The target is a bacterial addiction module toxin of the HicA family.

Target sequence: MPSINNISWKLFEKFVVHIGCVFVRQKGSHRMFFKSGLKQPIVIPCHSNKPLMPGVIRNNLKTLGMTPKEFLEIVRYL

Starting antibody Fv, with the heavy and light chains each numbered sequentially: VH: EVQLVQSGAEVKKPGESLKISCKGSGYDITDKWIGWVRQMPGKGLEWMGIIDLDDSDTRYSPSFQGQVTISADKSISTAYLQWSSLKASDTAMYYCARLRIFNGTYKFWGQGTLVTVSS VL: DIQMTQSPSSLSASVGDRVTITCRASQSIGMAVNWYQQKPGKAPKLLIYAPRVLNSGVPSRFSGSGSGTDFTLTISSLQPEDFATYYCQQSFDLPVTFGQGTKVEVK

All structures and binding effects described here were predicted by computer, and none was measured in the laboratory.

## Heavy R100Q

The first mutant replaced heavy Arg100, which formed a salt bridge with target Glu70. It ranked lower than the starting design and could not be placed reliably on the target. Glutamine is shorter and neutral, so the missing charge pair was the likely cost.

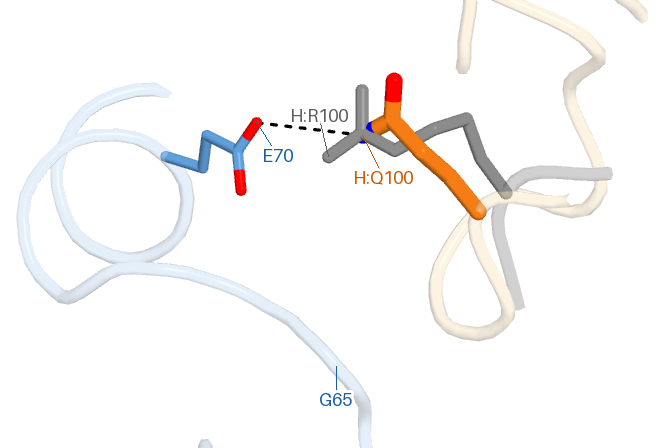
Heavy R100Q near target Gly65 and Glu70, with the old side chain gray, the new one orange and the target's residues blue. Only one of the repeated predictions is pictured each time, with dashes for its possible hydrogen bonds; the text counts only contacts that most of the models share.

## Heavy D52K

Heavy Asp52 was one of three aspartates, with Asp55 and Asp57, that formed salt bridges to target Lys39. Computed binding went down when it became lysine. The resulting pose was uncertain, but two positive side chains this close would probably repel each other.

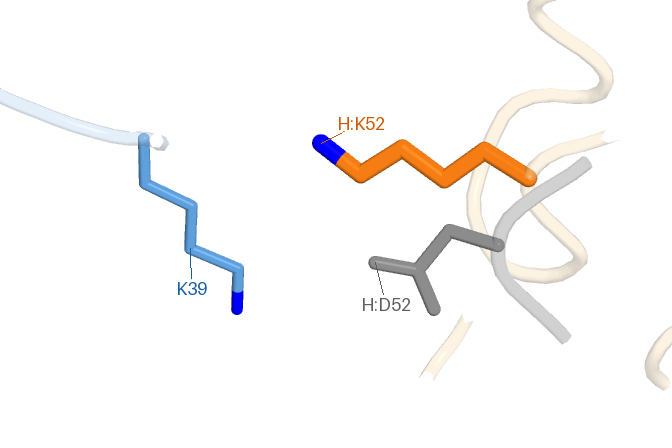
Heavy D52K beside target Lys39.

## Light A50K

This swap changed light Ala50, whose backbone hydrogen-bonded to target His18. The mutant was expected to be a weaker binder, and no dependable pose emerged. A long, charged side chain may have fitted poorly against this largely hydrophobic surface. The starting design remained the working design.

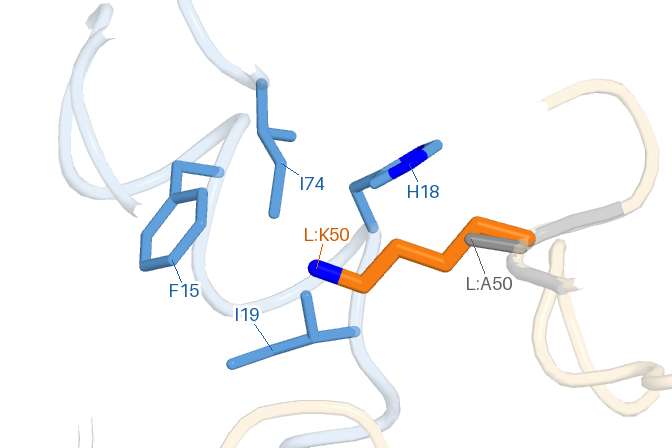
Light A50K laid onto the earlier pose, near target Phe15, His18, Ile19 and Ile74.

## Heavy D52F

Heavy Asp52, the partner of target Lys39, was next changed to phenylalanine. This mutant ranked higher and became the working design.

Phe52 lay against Lys39, and the pose shifted. Heavy Ile101 moved from target Gly37 and Leu64 to Met66, while light Phe92 left target Val22. Light Met31 reached target Leu78 and gained a backbone hydrogen bond with His18. An aromatic ring can cover lysine's hydrocarbon stem, and with other aspartates nearby, this salt bridge was apparently dispensable.

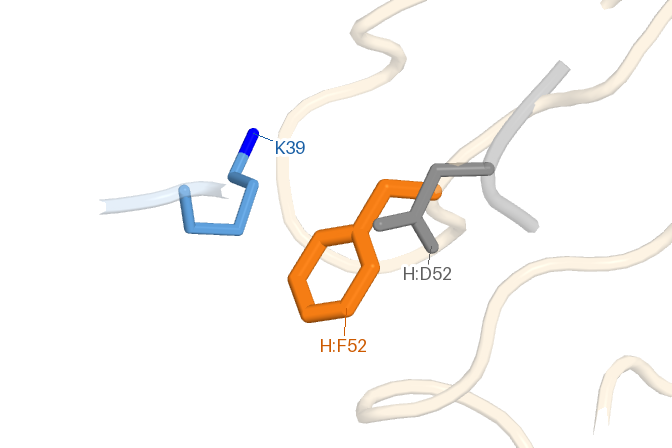
Heavy D52F beside target Lys39.

## Heavy D57Y, F102T and N103L

Three heavy residues changed together. Asp57 had paired with target Lys39, and Asn103 had only grazed Lys35, Ser36 and Gly37. Phe102 had rested against the target from Ser36 to Leu38 and at Leu64, with which it also shared a backbone hydrogen bond.

The combination was predicted to impair binding severely and was dropped. Its placement was unreliable. Losing a salt bridge or a large hydrophobic ring could each have mattered, but the effects could not be separated.

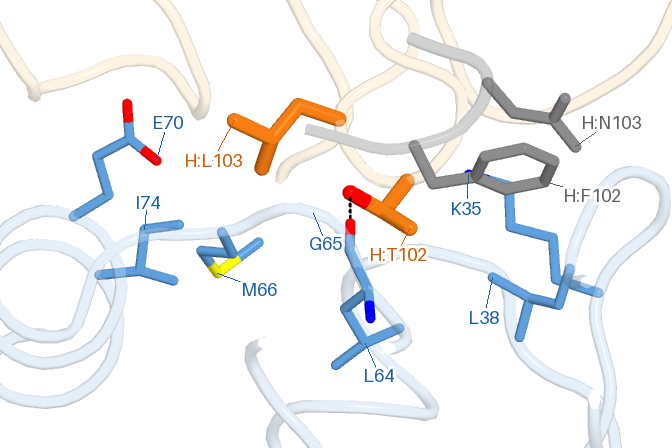
Heavy F102T and N103L among target residues including Lys35, Leu38, Leu64, Met66 and Ile74.

## Heavy L53I

Heavy Leu53, which had no consistent contact with the target, became its isomer isoleucine. The mutant ranked below the working design and lacked a trustworthy pose. The contacts offered no explanation, though branching nearer the backbone might have disturbed the loop.

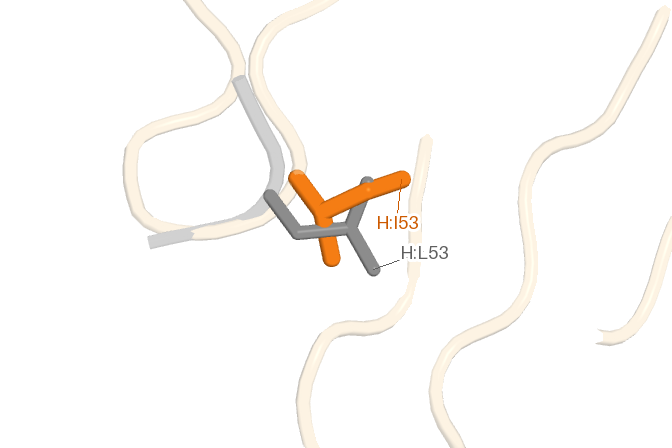
Heavy L53I, with no target residue close enough to be drawn.

## Heavy K107S

Heavy Lys107 made only marginal contact with target Glu70. Replacing it with serine was expected to reduce affinity, and left the pose in doubt. Charges attract over a distance, so the lysine may have helped without forming a salt bridge.

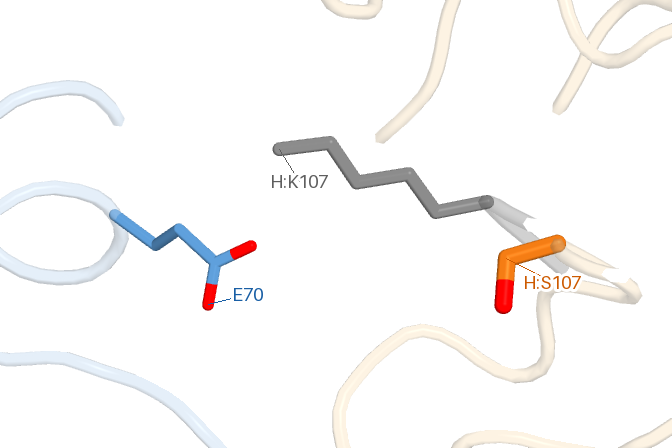
Heavy K107S near target Glu70.

## Heavy N103V

This mutant changed only heavy Asn103, which brushed target Lys35, Ser36 and Gly37. Computed binding went up, and the swap was kept.

Val103 settled against Lys35 and Gly37, although heavy Ile101 lost target Met66 and heavy Phe102 lost its backbone bond with Leu64. A compact nonpolar side chain probably fitted this loop better than an amide without a hydrogen-bond partner.

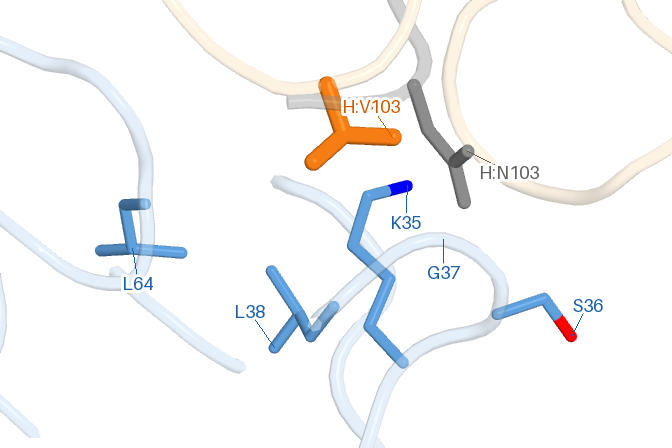
Heavy N103V near target Lys35, Ser36, Gly37, Leu38 and Leu64.

## Heavy D31A with light G30K and A32Q

Before these swaps, heavy Asp31 lay against target Gly65, light Gly30 skimmed His18, and light Ala32 sat on Ile19. The triple mutant ranked far lower and was set aside.

Light Gln32 stayed on Ile19 and hydrogen-bonded to the His18 backbone, but neither heavy Ala31 nor light Lys30 held a contact. Light Met31 lost its backbone bond with target His18 and its hold on Ile74 and Leu78. Disturbing this unchanged neighbor may have outweighed the new bond.

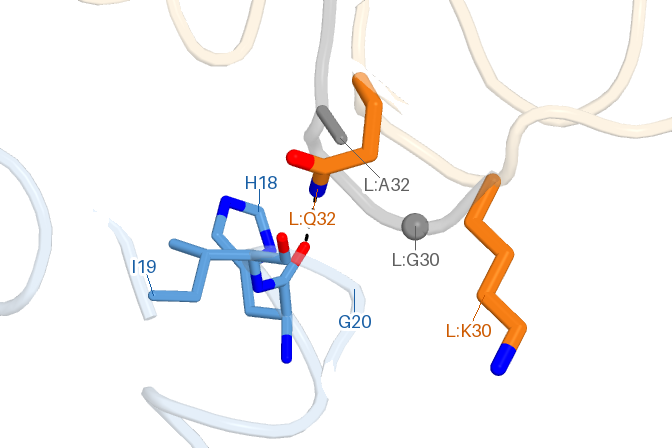
Light A32Q and G30K near target His18, Ile19 and Gly20.

## Light L94K

Light Leu94, which leaned on target Ser36, became lysine. The mutant was expected to be a much weaker binder, so leucine stayed. With no reliable pose to inspect, the contacts could not explain the drop.

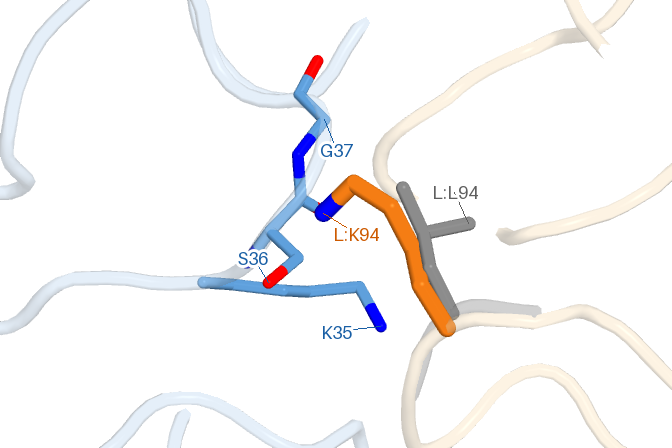
Light L94K laid onto the earlier pose, near target Lys35, Ser36 and Gly37.

## Light S91G

Light Ser91 hydrogen-bonded to target Lys35 through its backbone. Removing its side chain was predicted to improve binding, and this mutant became the working design.

Gly91 kept the bond, and the backbones of heavy Ile101 and Phe102 now bonded to Lys35 too. Heavy Trp33 gained contact with target Gly37, while light Tyr49 and Val53 left target Ile74, and Val53 also left Tyr77. Glycine probably gave Lys35 room to settle between the two chains.

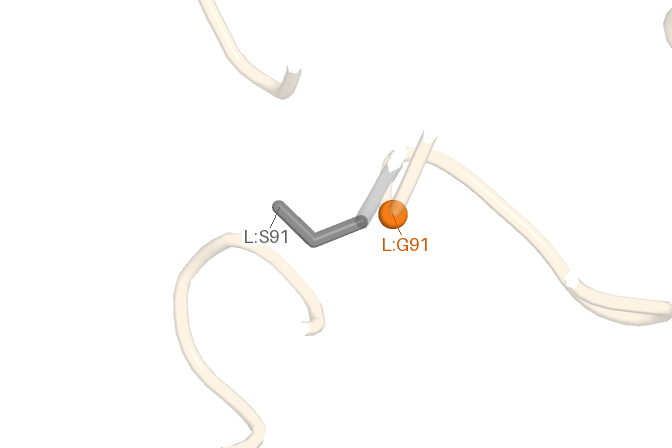
Light S91G, with no target residue close enough to be drawn.

## Light M31I

Light Met31 touched target Phe15, His18, Ile19, Ile74 and Leu78, and shared a backbone hydrogen bond with His18. Isoleucine here was expected to enhance affinity and was carried forward.

Ile31 kept the bond but rested only against His18 and Ile19, so the contacts did not account for the gain. Possibly the stiffer side chain gave up less freedom on binding.

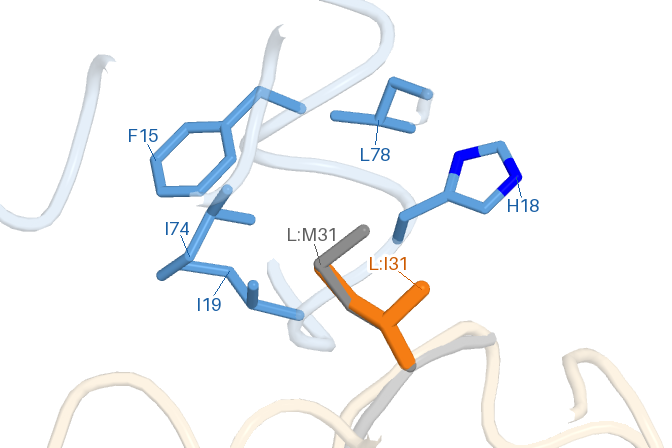
Light M31I near target Phe15, His18, Ile19, Ile74 and Leu78.

## Light G30R, A50N and V53L

In the light chain, Gly30 had just reached target His18, Ala50 had touched Ile74, and Val53 had touched Glu73. Computed binding went down sharply with all three swapped, and the working design stood.

Arg30 lay against His18 and Leu53 added Ile74, but Asn50 made no lasting contact. Despite some new contacts elsewhere, heavy Trp33 lost its hydrogen bond to the target Gly37 backbone, and heavy Ile101 and Phe102 lost theirs to Lys35. Those losses may have driven the result, though no single swap could be blamed.

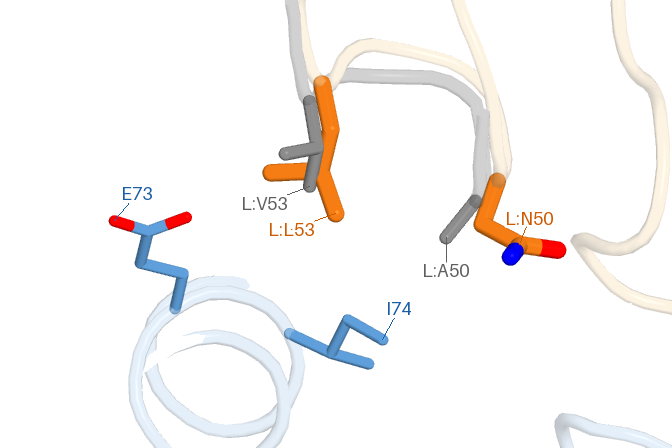
Light V53L and A50N near target Glu73 and Ile74.

## Heavy L99V and G104D with light L94K

Heavy Leu99 had no stable target contact, heavy Gly104 lay at the fringe of target Lys35, and light Leu94 rested on Ser36. The mutant ranked higher, and all three swaps entered the working design.

Light Lys94 stayed against Ser36 and hydrogen-bonded to its backbone. Heavy Val99 remained out of contact, and Asp104 only grazed Lys35. Heavy Arg59 gained a hydrogen bond to target Ser36, light Val53 regained Ile74, and light Phe92 reached His18.

Alone, L94K had ranked far lower, so its effect apparently depended on the accompanying swaps or those kept since. Asp104 might have offset the added positive charge, but this was not tested separately.

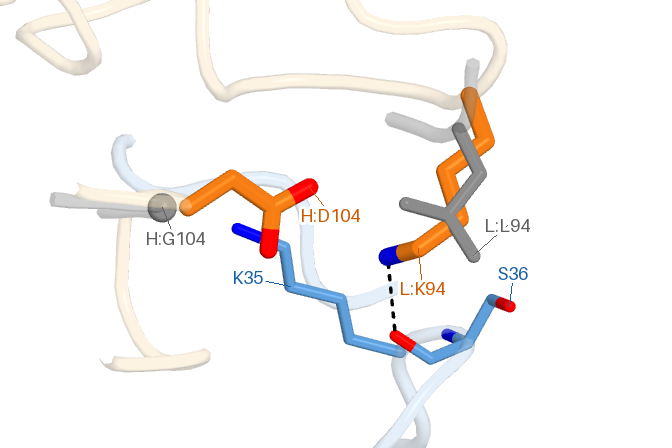
Light L94K and heavy G104D near target Lys35 and Ser36.

## Heavy F102R

Heavy Phe102 sat against target Leu64, Met66 and Ile74, with its backbone bonded to Lys35. Arginine in its place was predicted to impair binding greatly and was not kept.

Arg102 retained the Lys35 bond, touched Leu38 and Leu64, and added a backbone bond with Leu64, but lost Met66 and Ile74. Heavy Ile101 lost its hold on target Lys35, Gly37 and Leu38. A charged group was probably a poor substitute for a ring in this hydrophobic patch.

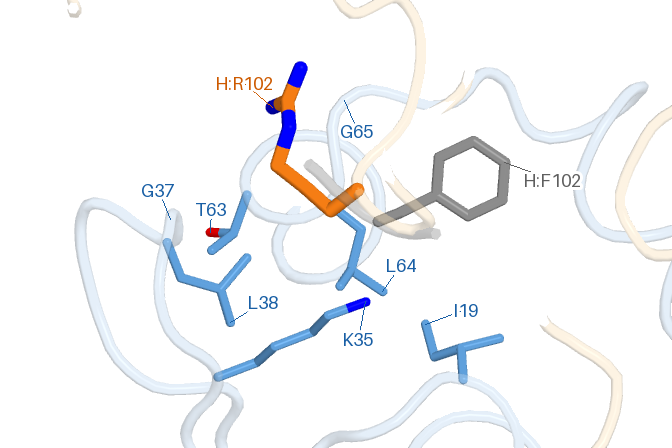
Heavy F102R among target residues including Ile19, Lys35, Leu38 and Leu64.

## Light G91W

Light Gly91, whose backbone bonded to target Lys35, became tryptophan. This mutant ranked far below the working design and was discarded.

Trp91 kept the bond and touched target Ile19, and the light Phe92 backbone also bonded to Lys35. However, heavy Ile101 and Phe102 lost the Lys35 bonds that had appeared with glycine. The bulky ring probably crowded the site, consistent with glycine also outranking serine.

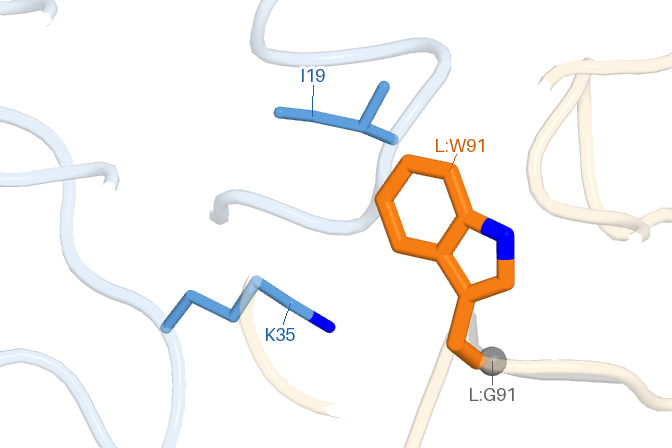
Light G91W near target Ile19 and Lys35.

## The final design and what the target wants

The best design carried heavy D52F, L99V, N103V and G104D with light M31I, S91G and L94K. It ranked far higher than the start, and its interface was predicted with confidence.

Final sequence: VH: EVQLVQSGAEVKKPGESLKISCKGSGYDITDKWIGWVRQMPGKGLEWMGIIFLDDSDTRYSPSFQGQVTISADKSISTAYLQWSSLKASDTAMYYCARVRIFVDTYKFWGQGTLVTVSS VL: DIQMTQSPSSLSASVGDRVTITCRASQSIGIAVNWYQQKPGKAPKLLIYAPRVLNSGVPSRFSGSGSGTDFTLTISSLQPEDFATYYCQQGFDKPVTFGQGTKVEVK

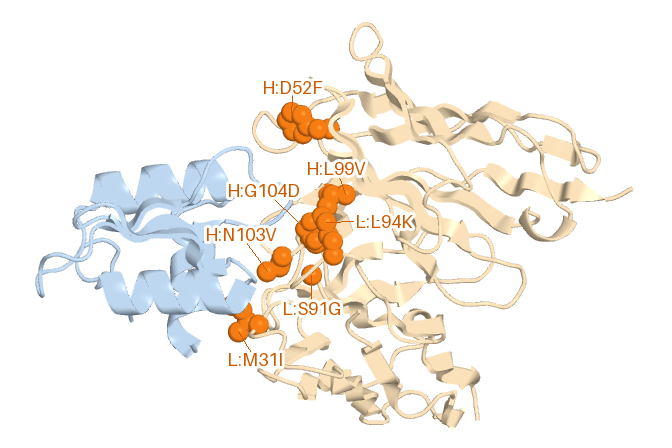
The whole final complex, with the target pale blue, the binder pale orange and side chains that differ from the start as orange spheres.

The predictions favored a close fit around the target's loop from Lys35 to Lys39. Lys35 took backbone hydrogen bonds from heavy Ile101, heavy Phe102 and light Gly91, where having no side chain ranked best. Ser36 bonded to heavy Arg59 and light Lys94, although that lysine was favored only alongside other changes. Gly37 bonded to heavy Trp33, and Lys39 suited an aromatic ring at heavy 52 beside the acidic Asp55 and Asp57.

Elsewhere, the predictions favored positive charge at heavy 100 and 107 near target Glu70, and nonpolar side chains on the hydrophobic surface. In the final model, heavy Phe102 covered target Leu64, Met66 and Ile74, and heavy Val103 touched Ile19. Light Ile31 spanned target Phe15, His18, Ile19 and Leu78, while the small light Ala50 met Ile74.

The predictions argued against positive charge at heavy 52, heavy 102 or light 50, and against bulk at light 91. Added contacts did not rescue mutants that lost the heavy chain's backbone bonds to target Lys35.